The site on this target, a VCBS domain-containing protein from Achromobacter, is a largely polar stretch of strands and loops. Aspartates and glutamates lie among lysines and threonines, with few hydrophobic side chains between them. Such groups are comfortable in water, so a binder has to repay the cost of drying them.

Target sequence: ALAVGEKLVETFTVTTADGTSSTITVTIDGTNDDPKLSGKTDGAVAEDGATTATGKLDVTDVDASDKHTWTVSNDGKGQYGIFTVDQSGNWKFELDNASDKVQALKDGEKVTDTITVTVDDGNGGTATKTITVTITGTND

Starting nanobody sequence: QVQLQESGGGLVQAGGSLRLSCAASGSISKFNLATWYRQAPGKQREWVATMNQGGTALYASSVEGRFTLSRDNAKNTVYLQMNSLKPEDTAVYYCNLDDIKNQYWGQGTQVTVSS

Co-folded model of the target and the binder:
């Protein structure tokens, strides 16, 4: 397999029966074998219910030996809580239930929080997914 | 099976400090997340702070700037330093360690902050 940015260039000279020569160039580009992300990208929490949402993202990579590094945007700080991801793709959202923003939610009011999860395959390839958590406000 | 034991709670006046400890019966270096929660009487359990395996700590808005989460892998212990305590910090504090397959919980330690 070619690494990202590597090229394999093969040039062939073809000569026809009348002596005419032509050149065929085949370029095999070691382009960007970005990993692919799939899995659970949504969750739900509520002030008076479950305040933690979890899920798992799965990475598919043509080079299965790649080491994968997982990160979240904004240091995991959402608008209504905190997102984390472990080094196996398990994500968690913890509702910051005492925050002013959460406490201001009306009974039955729904808002969303989001974070971008990035996986880096160590070879210049990356993939991202947005995790969306729905927060339902409730009467305390 | 890892067992967790919280300690360091007690009675303190507002403005005071406490350091909670969460001692594990085995190595904590393998856990991806270390979390403190708290539960006041009549209220649901509330997230307080989380530290990932890399040492980045995140805090609930109600404690940010006052509480500091740390870990000591050599002592298999997670700490929550609580400064500038307020009566609303009164709660039972629980430690949670999380790996790929399991979550482990302590039994809790009471923190009471008097005005």
């Amino acid at each position: 397999a070619l690494a990202v940015g590597e090229k394999l260039v093969e040039t062939f000279t073809v000569t026809t029966a009348d002596g005419t020569s032509s050149t065929i160039t085949v370029t095999i580009d070691g382009t960007n074998d970005d990993p692919k992300l799939s899995g659970k990208t949504d969750g739900a929490v509520a002030e008076d219910g479950a305040t933690t949402a979890t899920g798992k993202l799965d990475v598919t990579d043509v080079d299965a030996s790649d080491k994968h590094t997982w990160t979240v945007s904004n240091d995991g700080k959402g608008q209504y809580g905190i997102f984390t991801v472990d080094q196996s793709g398990n994500w968690k959202f913890e509702l910051d239930n005492a925050s002013d923003k959460v406490q201001a939610l009306k009974d039955g009011e729904k808002v969303t929080d989001t974070i971008t999860v990035t996986v880096d395959d160590g070879n210049g390839g990356t993939a991202t997914k947005t995790i969306t958590v729905t927060i339902t406000g409730t009467n305390d | 099976q890892v067992q967790l034991q919280e300690s360091g709670g007690g009675l303190v006046q507002a403005g005071g400090s406490l350091r909670l400890s969460c001692a594990a019966s085995g190595s904590i270096s393998k856990f991806n997340l270390a979390t403190w929660y708290r539960q006041a009487p009549g209220k649901q359990r509330e997230w307080v702070a989380t530290m990932n395996q890399g040492g980045t700590a995140l805090y609930a808005s109600s404690v940010e700037g006052r509480f500091t989460l740390s870990r000591d892998n050599a002592k298999n212990t997670v700490y929550l330093q609580m400064n500038s305590l307020k009566p609303e910090d009164t709660a039972v504090y629980y430690c949670n360690l999380d790996d790929i397959k399991n979550q482990y919980w302590g039994q809790g330690t009471q923190v009471t902050v008097s005005s």

Everything said here about structure and binding comes from computation rather than measurement. Numbering is sequential along each chain and follows no antibody scheme.

The starting nanobody uses both its CDR loops and its framework, where W47 rests on target I82, Y37 hydrogen-bonds to target E94, and E64 pairs with target K77. Each candidate is made from, and compared with, the reference, meaning the best design so far.

Under the swaps L33E and L58K, predicted affinity goes down sharply. In the reference, L33 of CDR1 lies against target T84, and L58 of CDR2 against target I82. Charged side chains plausibly suit these packing roles poorly, but the candidate cannot be placed reliably, and the two effects cannot be separated.

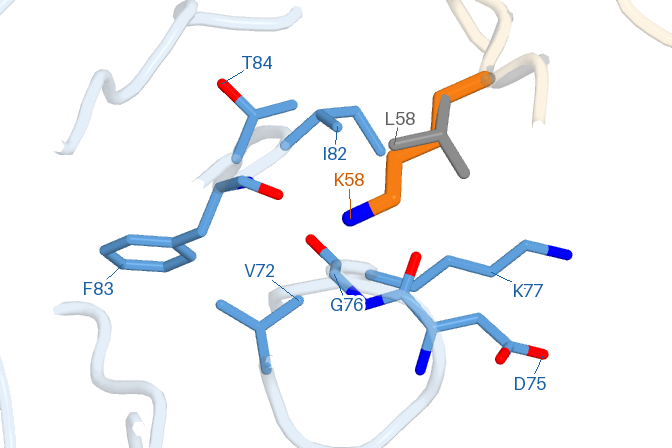
L58K near target K77, I82 and T84, with the old side chain gray, the new one orange and target residues blue. Throughout, dashed lines are the polar contacts of just the one model drawn; the discussion ignores those that don't recur across predictions.

D98F with I100H is expected to weaken binding greatly. These CDR3 swaps remove a salt bridge from D98 to target K92 and replace the isoleucine resting on target S88. No dependable complex emerges to show what either new ring does.

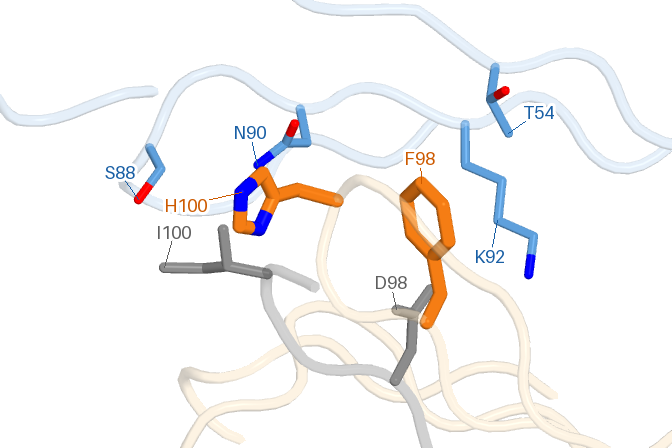
I100H and D98F with target T54, S88, N90 and K92.

The A34S and L58Y candidate, set against the reference, is a weaker binder in the prediction. Binder A34 has no steady target contact, while tyrosine brings a larger, more polar group to the position facing target I82. The new arrangement is uncertain, and either swap could be responsible.

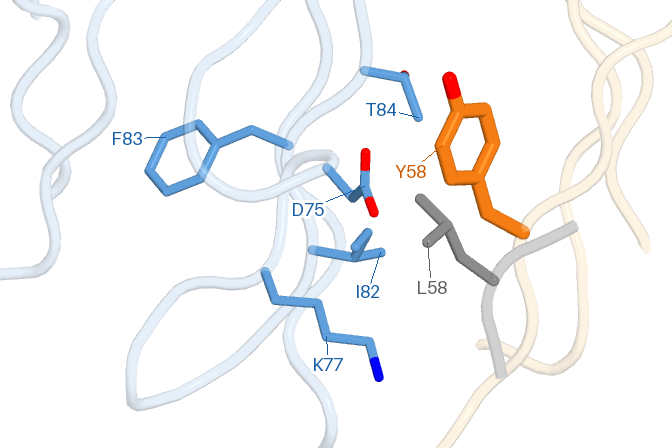
L58Y beside target D75, K77, I82 and T84.

It seems from the modelling that the L58R and D98M candidate binds far less strongly than the reference. It puts a charge where leucine meets target I82 and removes the charge that pairs with target K92. Both could cost something, though no trustworthy structure shows the new contacts.

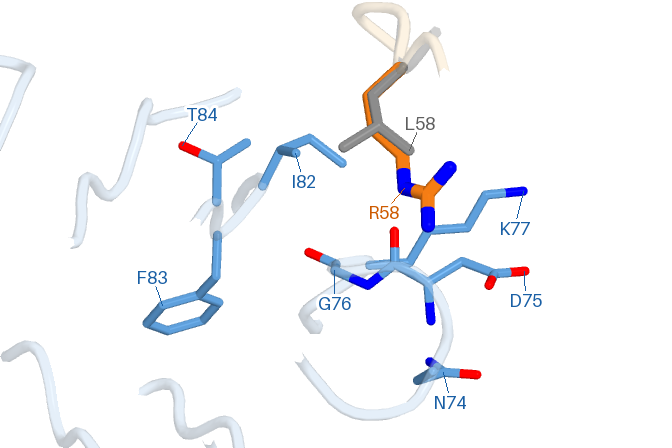
L58R, overlaid on the reference complex, near target D75, K77 and I82.

With D98S alone, the binder may well bind much less avidly, according to the prediction. Its placement is unresolved, but the loss belongs to this one swap. The likely reading is that a short, neutral serine gives up the salt bridge to target K92 and offers nothing in exchange.

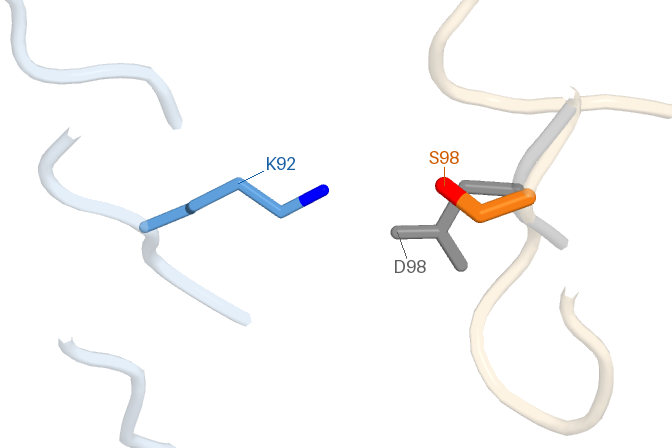
D98S, overlaid on the reference complex, with target K92.

If I100L is engineered into this binder, the target is expected to find it a looser partner. Leucine matches isoleucine in size but branches one carbon farther out, which might disturb the fit against target S88 or the shape of CDR3. The modelled complex is too uncertain to tell.

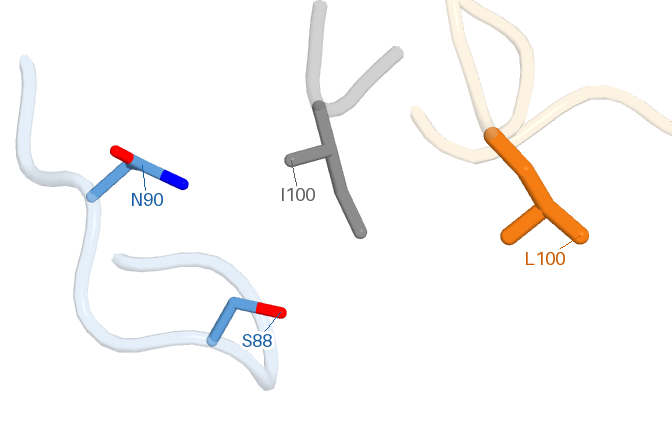
I100L, overlaid on the reference complex, with target S88 and N90.

Under N32R and L58E, computed affinity falls steeply, and no clear binding geometry remains. The binder loses the asparagine that hydrogen-bonds to target D86, along with the leucine on target I82. Charges of both signs have now fared badly at binder position 58, which suggests a preference for nonpolar packing, although each came with a second swap.

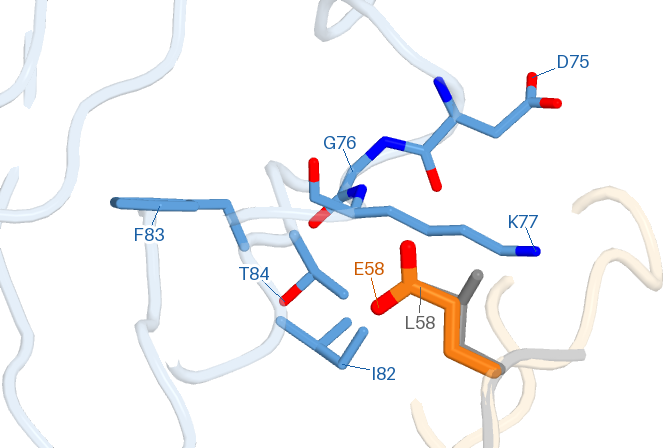
L58E, overlaid on the reference complex, near target D75, K77 and I82.

N32I with D98G is expected to weaken binding severely. An isoleucine side chain cannot hydrogen-bond to target D86, and glycine has nothing to offer target K92. Losing two polar links is a reasonable explanation, though the candidate finds no settled position to confirm it.

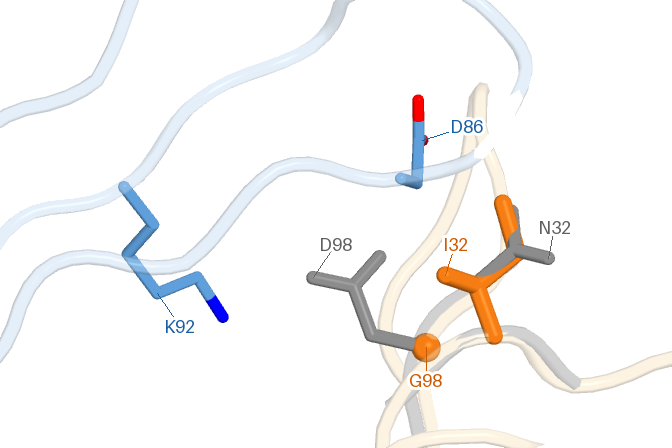
N32I and D98G, overlaid on the reference complex, with target D86 and K92.

The L33G and D98R candidate is predicted to be a far weaker binder than the reference, which is still the starting design. Glycine removes the side chain covering target T84, and arginine may repel target K92, which aspartate attracted. Both are inferences from the old contacts, since the new ones are undetermined.

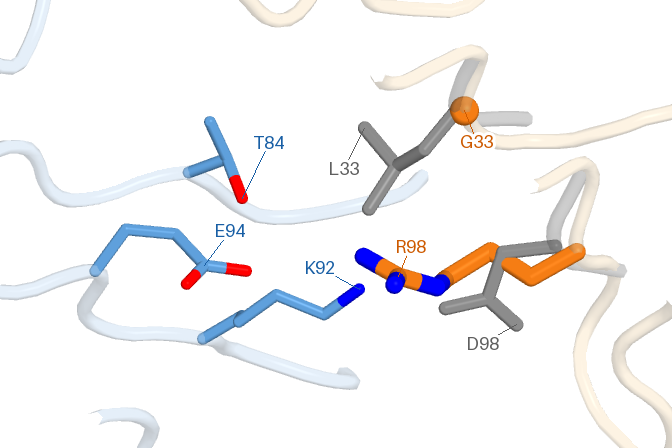
D98R and L33G, overlaid on the reference complex, with target T84, K92 and E94.

It seems from the modelling that the Q53S and D98W candidate binds more strongly than the reference. Binder Q53 has no steady contact, and S53 only grazes target W70 and Q87. W98 trades the salt bridge for packing against target K92. A broad indole can cover a lysine's hydrocarbon stem and interact with its charge, perhaps compensating as the earlier replacements could not. Neither swap is tested alone, and both pass into the new reference.

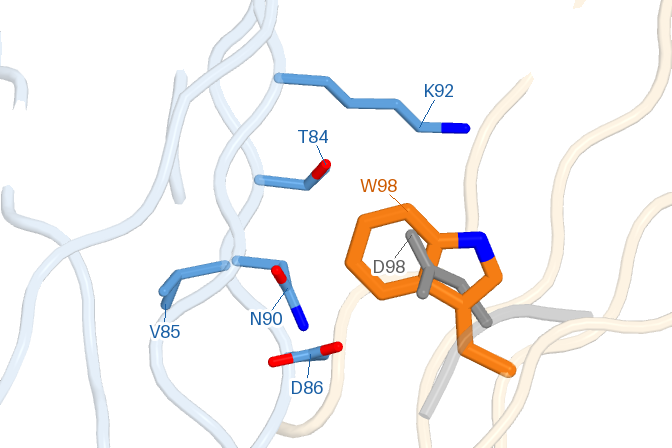
D98W with target T84, D86, N90 and K92, the old binder overlaid on the new complex.

With L33F and I100E, the binder may well bind more avidly still, the prediction suggests. F33 keeps leucine's contact with target T84 while offering a broader face. Binder position 100 shifts from brushing target S88 to brushing target N90, and a hydrogen bond from binder Q44 to target N97 disappears. These contacts do not clearly explain the gain. The pair is carried forward in the reference.

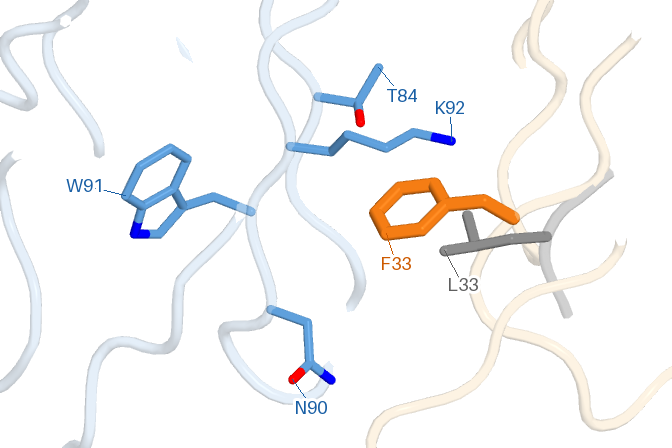
L33F with target T84, N90, W91 and K92, the old binder overlaid on the new complex.

If T50G and S53F are engineered in, the target is expected to find the binder a much looser partner. Neither position holds a steady target contact before or after, although binder W47 loses its packing on target D96. An indirect effect on the shape of CDR2 is possible.

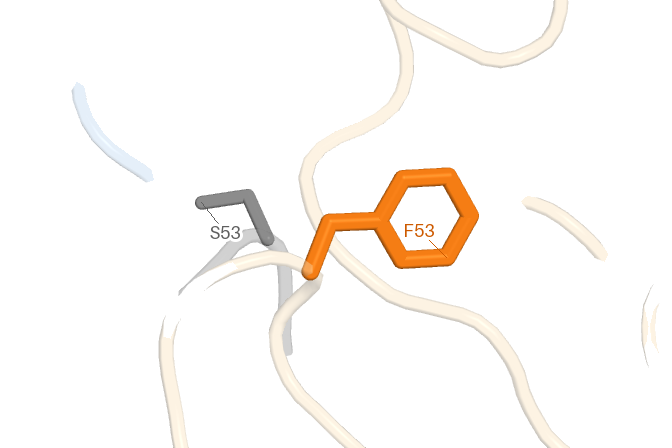
S53F, the old binder overlaid on the new complex, with no target residue near enough to draw.

Under F33Y, predicted affinity goes down sharply. Y33 still lies on target T84, and it adds both packing on target V85 and a hydrogen bond to that residue's backbone. The contacts alone do not explain the loss. Perhaps burying the hydroxyl costs more than its bond returns, since an added hydrogen bond need not be a net gain.

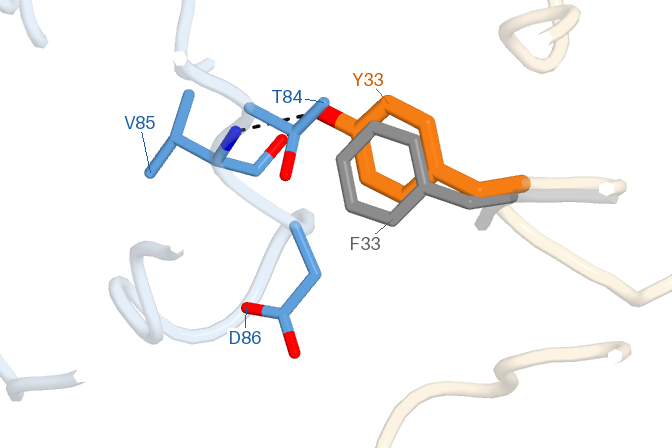
F33Y with target T84, V85 and D86, the old binder overlaid on the new complex.

T50A with L58Y is expected to weaken binding greatly, and it yields no reliable complex. Binder T50 has no steady target contact, whereas L58 sits on target I82. Tyrosine at 58 and the removal of T50 have each now appeared in two losing candidates, but never in isolation.

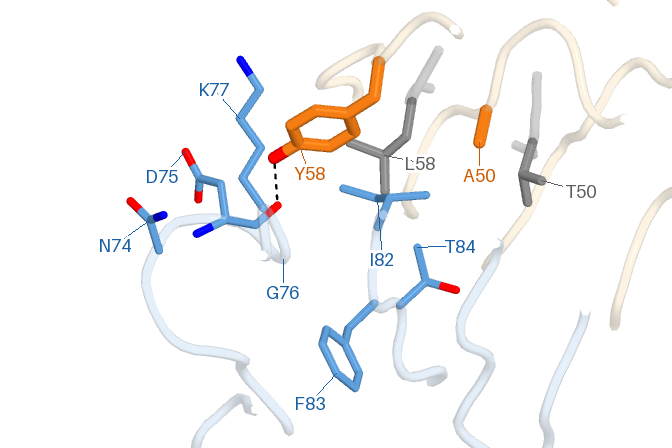
L58Y and T50A with target D75, K77, I82 and T84.

The N32S candidate, set against the reference, is a stronger binder in the prediction and takes its place. In the outgoing reference, N32 only leans on target D86. Serine keeps that contact and hydrogen-bonds to both target D86 and N90. Binder F33 gains packing on target N90 and W91, and binder N52 gains a hydrogen bond to target T84, while W47 leaves target D96. The shorter side chain may let CDR1 settle closer.

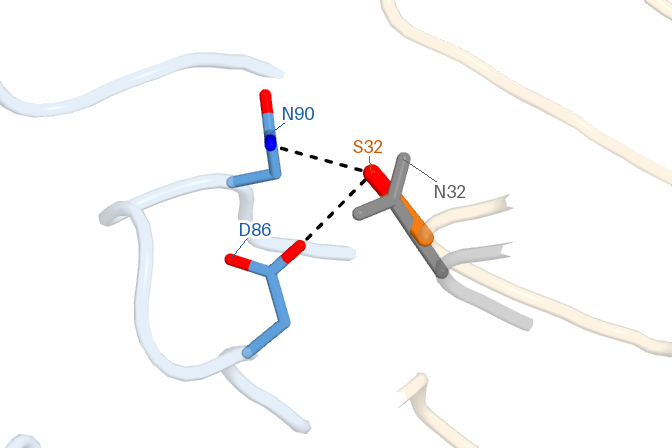
N32S with target D86 and N90.

This last candidate is the best overall. It carries N32S, L33F, Q53S, D98W and I100E, has a confidently modelled interface, and is predicted to bind far better than the starting design.

Final sequence: QVQLQESGGGLVQAGGSLRLSCAASGSISKFSFATWYRQAPGKQREWVATMNSGGTALYASSVEGRFTLSRDNAKNTVYLQMNSLKPEDTAVYYCNLWDEKNQYWGQGTQVTVSS

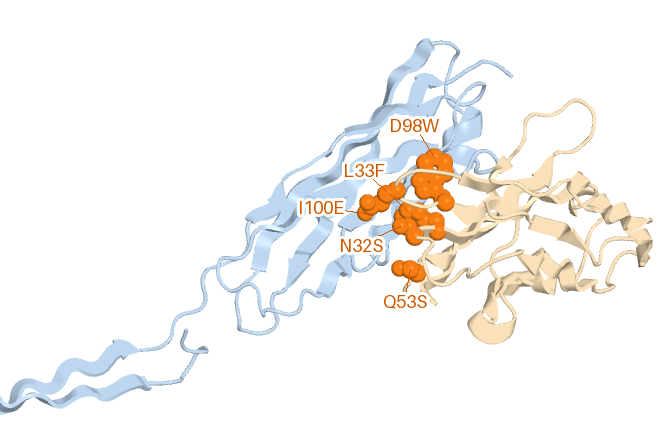
The final complex, with the target pale blue, the binder pale orange and side chains that differ from the start as orange spheres.

The predictions favor nonpolar packing around target I82 and T84, bordered by well-matched polar groups. In CDR1, that means a small hydrogen-bonding serine at 32 for target D86 and N90, and phenylalanine at 33 across target T84, N90, W91 and K92. In CDR2, it means leucine at 58 on target I82 and T84, with N52 bonding to target T84 and the V85 backbone. In CDR3, tryptophan at 98 and glutamate at 100 are favored only as members of paired swaps. E100 ends up against target K56 and N90, while W98 is not among the final steady contacts.

The framework, never varied here, supplies the rest: T35 meets target K92, Y37 target E94, Q44 target D48, W47 target I82 and E94, S61 target D96, and E64 target K77.

In the backgrounds tested, the predictions directly disfavor tyrosine at binder position 33, serine at 98 and leucine at 100. With less certainty, they also argue against charge or tyrosine at 58, glycine or glutamate at 33, bulky side chains at 32, and trimming T50.